# A helical minibinder against a DUF192 protein

The target is a DUF192 domain-containing protein from a Chloroflexota bacterium.

Target sequence: MQDVLRLTKRDGTVVAQPLEVASNFIARGVGLMGRQRLPENGGLLIHDCNGIHMMFMRFPIDAVFVDKANVVLKTYERLLPWVGIVPLVWRADKVAELPVGTIRRHAIKPGDQLLVA

Starting binder, 69 residues: QSLLERRAEIVFDIFMRPKNPSPKTIRQMKEYARILEERVLPLYEGEKRRIMRKFIEKLREYIAELENQ

Predicted structure:
């Protein structure tokens, strides 16, 4: 029911819209594989995820790992297709996969509170 | 062995070897392998397709090992 949402900072700044959500096993595993791009201001929030790989991807991404309360734990800018590997982010509950440049544009950093709406 | 092939092996070892998976997880791993083969594999050619095919083959081999335990 909430497949098209948005990701914002506490002050209302929109980080990603539309925000897609991957919560089942297949969706979480496939992620963005096979796609040529994300929508310019879009993103994919993968639930129950504390590590990612870029195997079989076609474009680079920014990745934002958050805890269960959506507090930013760690960010990775420009993870490259086929090469990027993030084995484990301690305490991470979800990862937001975003267009390259999103982290820098919105100054997303560890400790930031994000909101899904 | 190419850089990409080595990367795929590392990814497999880190992400595709769940410990003591439930029967439901094993069924999901089978479906994941099927989706990779049917929907993702055709998007690649040459060395990337070969690497991906080997990744899927290894995944199915691992699933078979889990079912025989």
């Amino acid at each position: 029911m909430q497949d098209v949402l948005r990701l914002t900072k506490r002050d209302g700044t929109v980080v990603a819209q539309p925000l897609e959500v991957a919560s089942n096993f297949i969706a979480r595993g496939v992620g963005l594989m096979g796609r040529q791009r994300l929508p310019e201001n879009g993103g994919l929030l993968i639930h129950d995820c504390n590590g990612i790989h870029m195997m079989f991807m076609r474009f680079p991404i920014d990745a934002v790992f958050v805890d269960k309360a959506n507090v930013v734990l760690k960010t990775y800018e420009r993870l490259l297709p086929w090469v990027g590997i993030v084995p484990l982010v301690w305490r991470a509950d979800k990862v937001a996969e975003l267009p390259v440049g999103t982290i820098r544009r919105h100054a997303i950093k560890p400790g930031d509170q994000l909101l899904v709406a | 062995q190419s850089l990409l092939e080595r990367r795929a092996e590392i990814v497999f070892d880190i992400f595709m070897r769940p410990k003591n998976p439930s029967p439901k997880t094993i069924r999901q791993m089978k479906e994941y392998a099927r989706i990779l083969e049917e929907r993702v594999l055709p998007l690649y050619e040459g060395e990337k397709r070969r690497i991906m095919r080997k990744f899927i083959e290894k995944l199915r081999e691992y699933i078979a090992e889990l079912e025989n335990q």

The site is largely hydrophobic. A helical stretch of the target presents F25, I26, G29 and V30, while loops supply M33 and G34, a segment from G51 to R58, and another from W82 to P87.

The binder's first helix lies against the latter two segments. Its second follows the target's helical stretch toward M33 and G34, and its third meets target F56 and W82. Each round tests mutations on the template, the best design up to that point. All structures and effects described here are computed predictions rather than measurements.

## Round 1: I35V

With I35V, predicted binding is stronger. This helix 2 residue rests against target I26 both as isoleucine and as valine, which is one carbon smaller. Binder Y32 now reaches I26 too, so the smaller side chain may let the helix settle more closely around it. The mutant becomes the template.

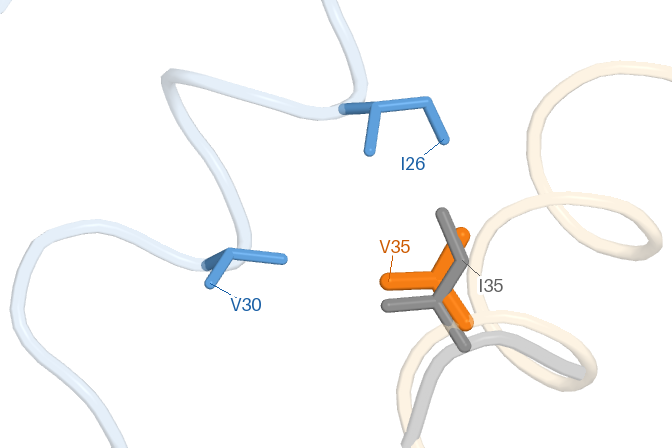
I35V, with the old side chain in gray, the new one in orange, and target I26 and V30 in blue. Throughout, dashed lines are the polar contacts of just the one model drawn; a bond that most other predictions lack is treated as absent in the text.

## Round 2: I51V

The same shortening in helix 3, I51V, leaves predicted binding essentially unchanged. Either side chain touches target W82, which suggests that the extra carbon of isoleucine adds little against the indole ring. The template keeps I51.

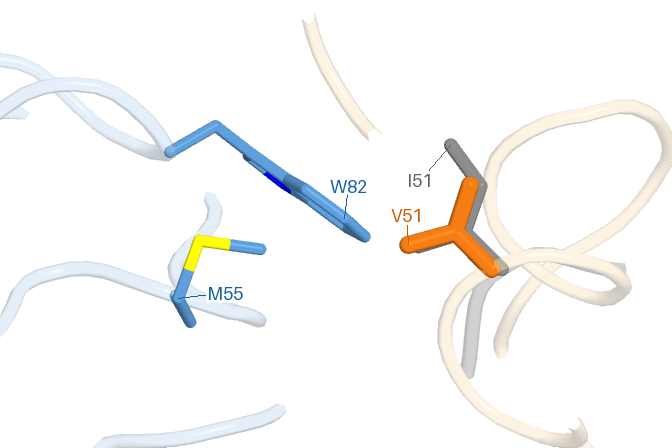
I51V beside target M55 and W82.

## Round 3: Y32R/L43A

The helix 2 double mutant Y32R/L43A ranks far lower. In the template, Y32 covers target I26, G29 and V30 and hydrogen-bonds to the G29 backbone, whereas arginine lies against target F25 instead. Binder L43 touches target G34 and makes a backbone hydrogen bond to target R58, but alanine only grazes R58. In helix 1, I14 loses target P87 while R7 gains target M55.

Replacing an aromatic ring with a flexible, charged chain over a nonpolar patch is a plausible cause, although this round cannot separate the two mutations. Neither is kept.

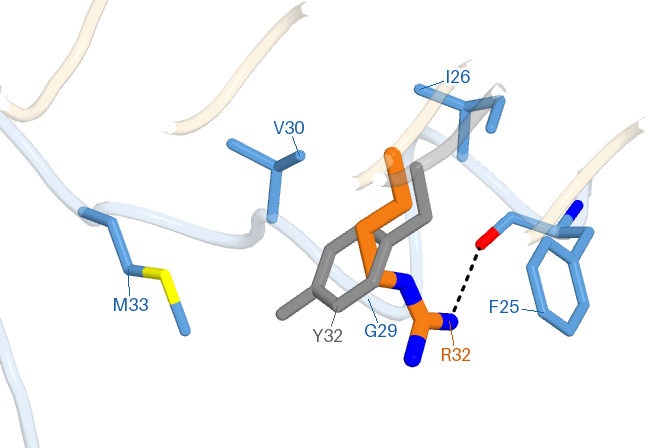
Y32R with target F25, I26, G29, V30 and M33.

## Round 4: K48R

K48R has no appreciable effect on predicted affinity. Lysine and arginine both offer a long, positively charged side chain, and both lie against target W82 from helix 3. The ring appears to accept either, and K48 stays.

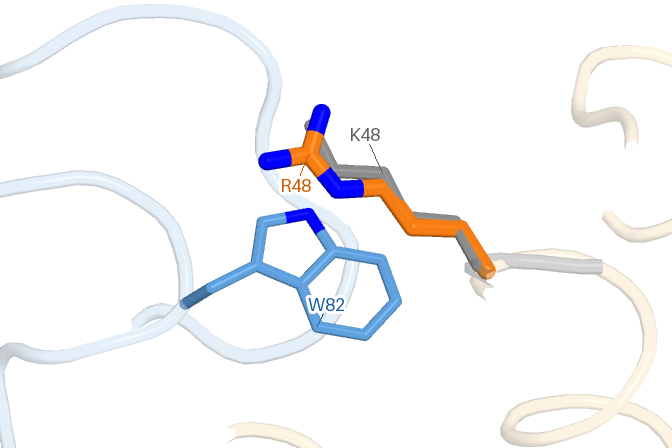
K48R next to target W82.

## Round 5: L43N

L43N ranks about level with the template. Near the end of helix 2, asparagine preserves the contact with target G34 but loses the backbone hydrogen bond to target R58. Neither that bond nor the hydrophobic character of leucine seems essential here. The mutation is not carried forward.

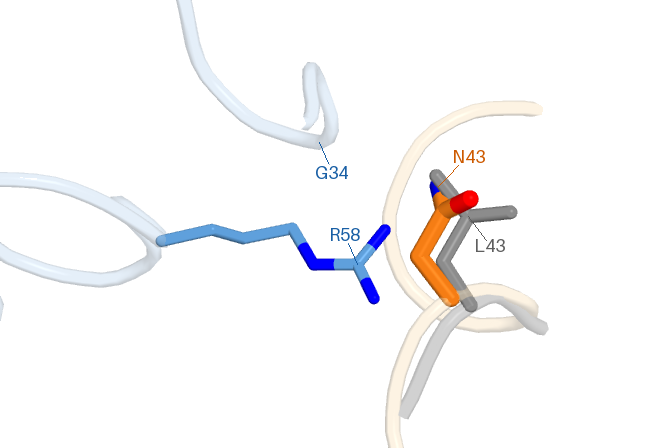
L43N with target G34 and R58.

## Round 6: M52W

Predicted affinity decreases sharply with M52W. The helix 3 methionine sits against target F56; tryptophan keeps that partner and adds target M33. The contacts alone do not explain the loss. One possibility is that a bulky, rigid indole fits poorly where a flexible chain can adapt, so that touching more of the target brings no benefit. M52 is retained.

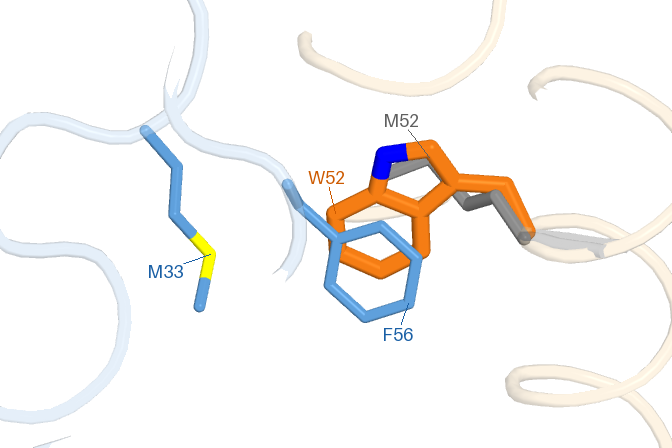
M52W with target M33 and F56.

## Round 7: Q28E/M52L

Together, Q28E/M52L are expected to reduce affinity. Binder position 28, in helix 2, still meets target F25, and position 52 still meets target F56. The losses appear elsewhere, as binder A8 leaves target M55 and binder Y32 leaves target I26.

A negative charge beside an aromatic ring may be unfavorable, or branched leucine may shift the helices where unbranched methionine fits. Either mutation could be responsible, and both are dropped.

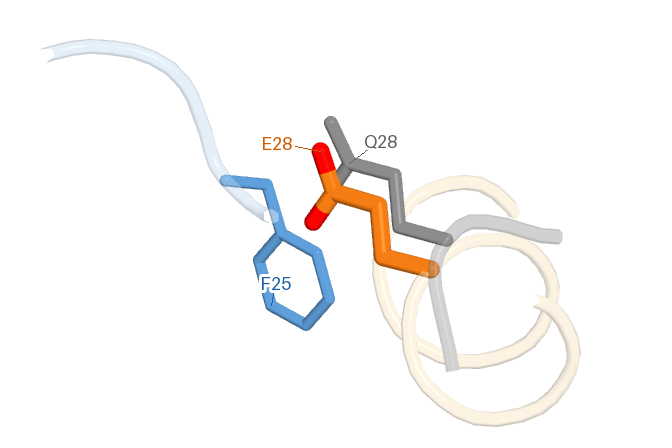
Q28E beside target F25.

## Round 8: L43Q

Predicted binding is about the same with L43Q. Glutamine reproduces both interactions of leucine, the contact with target G34 and the backbone hydrogen bond to target R58. As with asparagine, a polar amide seems tolerated without offering an advantage, and the template is unaltered.

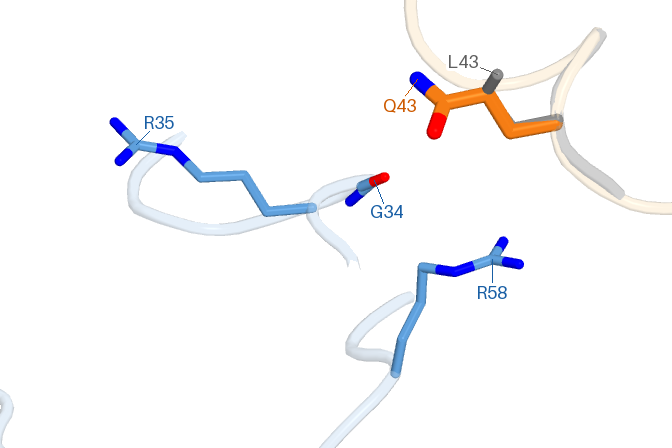
L43Q with target G34, R35 and R58.

## Round 9: Y44L

Y44L makes predicted binding much weaker. From the loop between helices 2 and 3, tyrosine contacts target F56, R58 and W82 and hydrogen-bonds to the F56 backbone. Leucine merely brushes F56. Shorter and lacking both ring and hydroxyl, it apparently cannot bridge the two target loops as tyrosine does. Y44 stays.

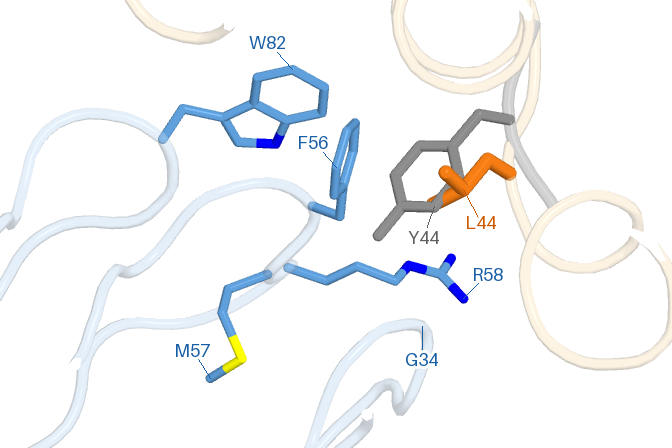
Y44L among target G34, F56, M57, R58 and W82.

## Round 10: Q28M/V40L

Predicted binding is improved by Q28M/V40L, both in helix 2. Where glutamine touches only target F25, methionine reaches F25 and I26. Leucine at binder position 40 keeps valine's contact with target M33, and binder Y44 gains a hydrogen bond to the backbone of target G34.

Methionine may suit the nonpolar patch better than an amide does, and the larger leucine may adjust how the nearby loop sits. Neither mutation is tested alone, so the gain belongs to the pair. Both enter the template.

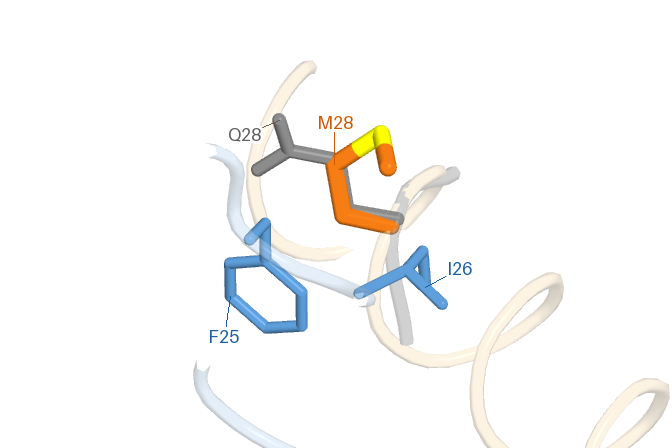
Q28M with target F25 and I26.

## Round 11: K19P

K19P ranks alongside the new template. The position lies in the loop between helices 1 and 2, where neither lysine nor proline has a lasting contact with the target. Proline restricts the backbone, but any stiffening brings no evident benefit, and K19 remains.

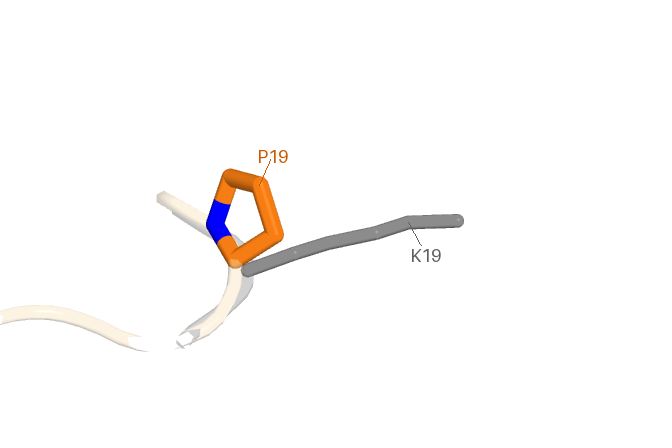
K19P, with no target residue near enough to be drawn.

## Round 12: M29V

Predicted affinity decreases with M29V. The helix 2 methionine only skims target F25, whereas valine makes a fuller contact, so the interface contacts do not account for the decline. Valine's β-branching is less favorable in a helix, and its shorter chain may support the binder's fold less well at this position. The template keeps M29.

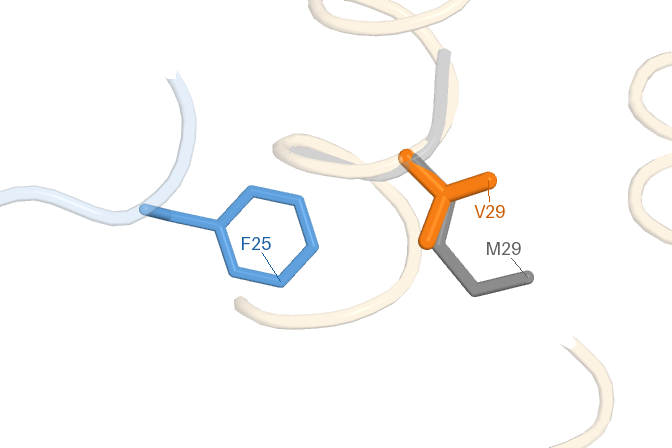
M29V near target F25.

## Round 13: L43Q

Repeated on the template that carries Q28M/V40L, L43Q again leaves predicted binding effectively unchanged. This time glutamine keeps the backbone hydrogen bond to target R58 but gives up the contact with target G34. Asparagine shows the reverse pattern in round 5, which suggests that either interaction can be spared individually. L43 is retained.

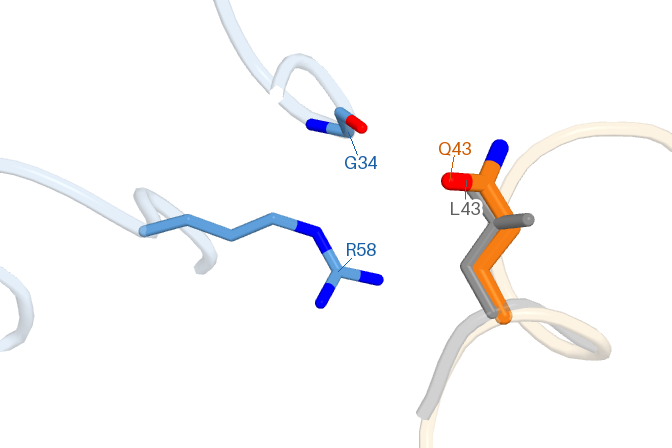
L43Q beside target G34 and R58.

## Round 14: E31L

E31L is expected neither to enhance nor to reduce affinity appreciably. Glutamate and leucine both touch target I26 from helix 2. The methylene groups of glutamate may already supply all the nonpolar surface this contact needs, and E31 stays.

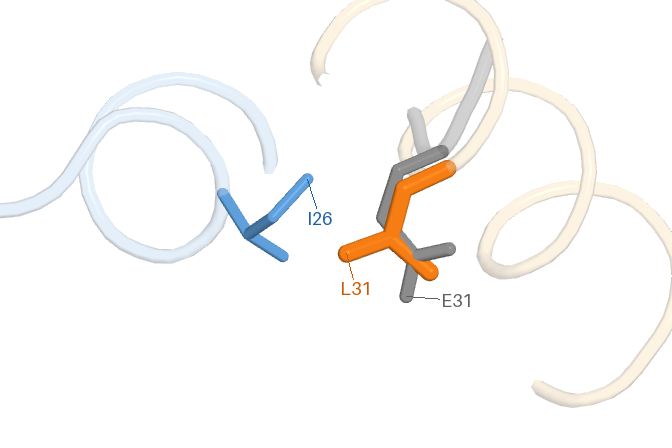
E31L next to target I26.

## Round 15: Y32F

Predicted affinity holds steady with Y32F. Phenylalanine still covers target G29 and V30, although the hydrogen bond to the G29 backbone and the contact with target I26 disappear. The ring therefore seems to matter more than the hydroxyl, a reading consistent with the much lower rank of Y32R/L43A. The template keeps tyrosine.

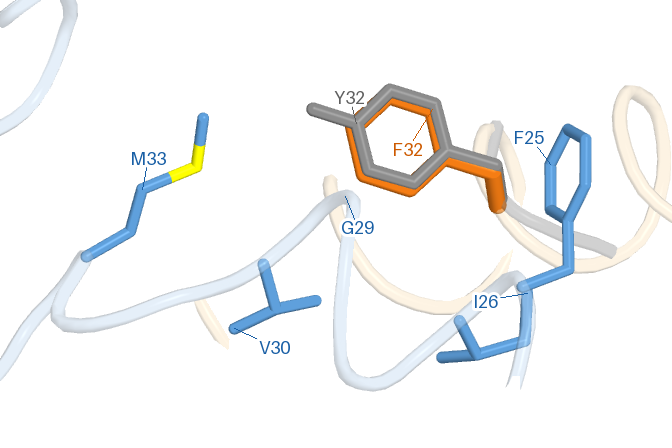
Y32F with target F25, I26, G29, V30 and M33.

## Round 16: R7L

R7L ranks about the same as the template. From helix 1, arginine contacts target V83 and I85 and hydrogen-bonds to the V83 backbone. Leucine retains only a nonpolar contact with V83. The hydrogen bond may be worth little in competition with water, or leucine's hydrophobicity may offset its loss. R7 remains.

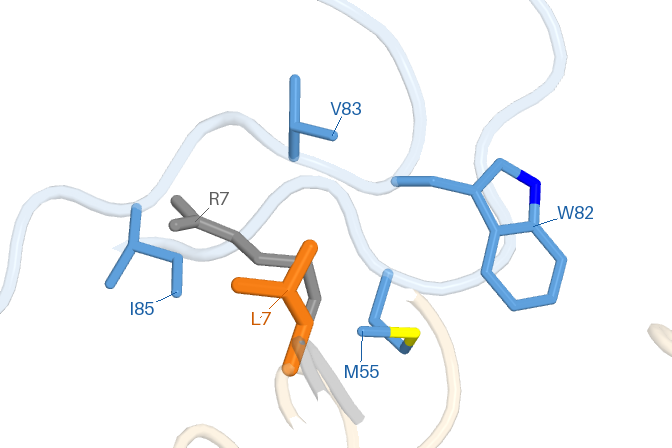
R7L with target M55, W82, V83 and I85.

## Round 17: I10L

With I10L, predicted binding shows no real change. Both isomers rest on target I85 from helix 1, so this contact appears indifferent to where the side chain branches. The mutation is not adopted.

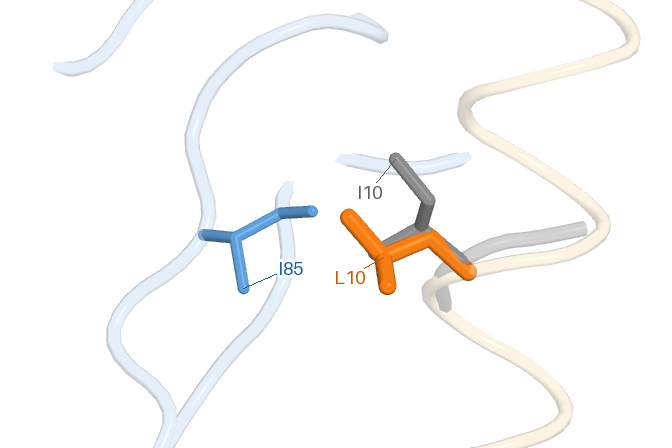
I10L beside target I85.

## The resulting design: Q28M/I35V/V40L

The best design is the template established in round 10. It ranks far higher than the starting binder, and its interface is predicted with confidence. All three of its mutations lie in helix 2.

Final sequence: QSLLERRAEIVFDIFMRPKNPSPKTIRMMKEYARVLEERLLPLYEGEKRRIMRKFIEKLREYIAELENQ

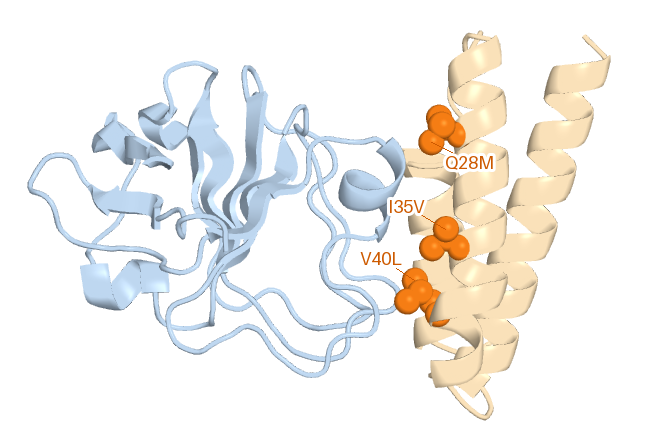
The final complex, with the target in pale blue, the binder in pale orange, and the Q28M/I35V/V40L side chains as orange spheres.

## What this target wants from a binder

The predictions favor aromatic side chains at two binder positions. The clearest case is Y44, which spans target F56 and W82 and hydrogen-bonds to the target backbone at G34 and F56. At position 32, either tyrosine or phenylalanine serves to cover target G29 and V30.

Around these, the preference is for nonpolar side chains of suitable size: valine at 35 against target I26, methionine at 52 against target F56, and the combination of M28 and L40 against target F25, I26 and M33. Binder V11 and F15 also make broad modelled contacts around target H53 and I85, although their importance is untested. Binder positions 7, 10, 19, 31, 43, 48 and 51 accept the single substitutions tried without gain.

The predictions argue against leucine at 44, tryptophan at 52 and valine at 29. They also disfavor Y32R/L43A and Q28E/M52L, which both bring a charge to the target's hydrophobic helix, although neither pair isolates charge as the cause.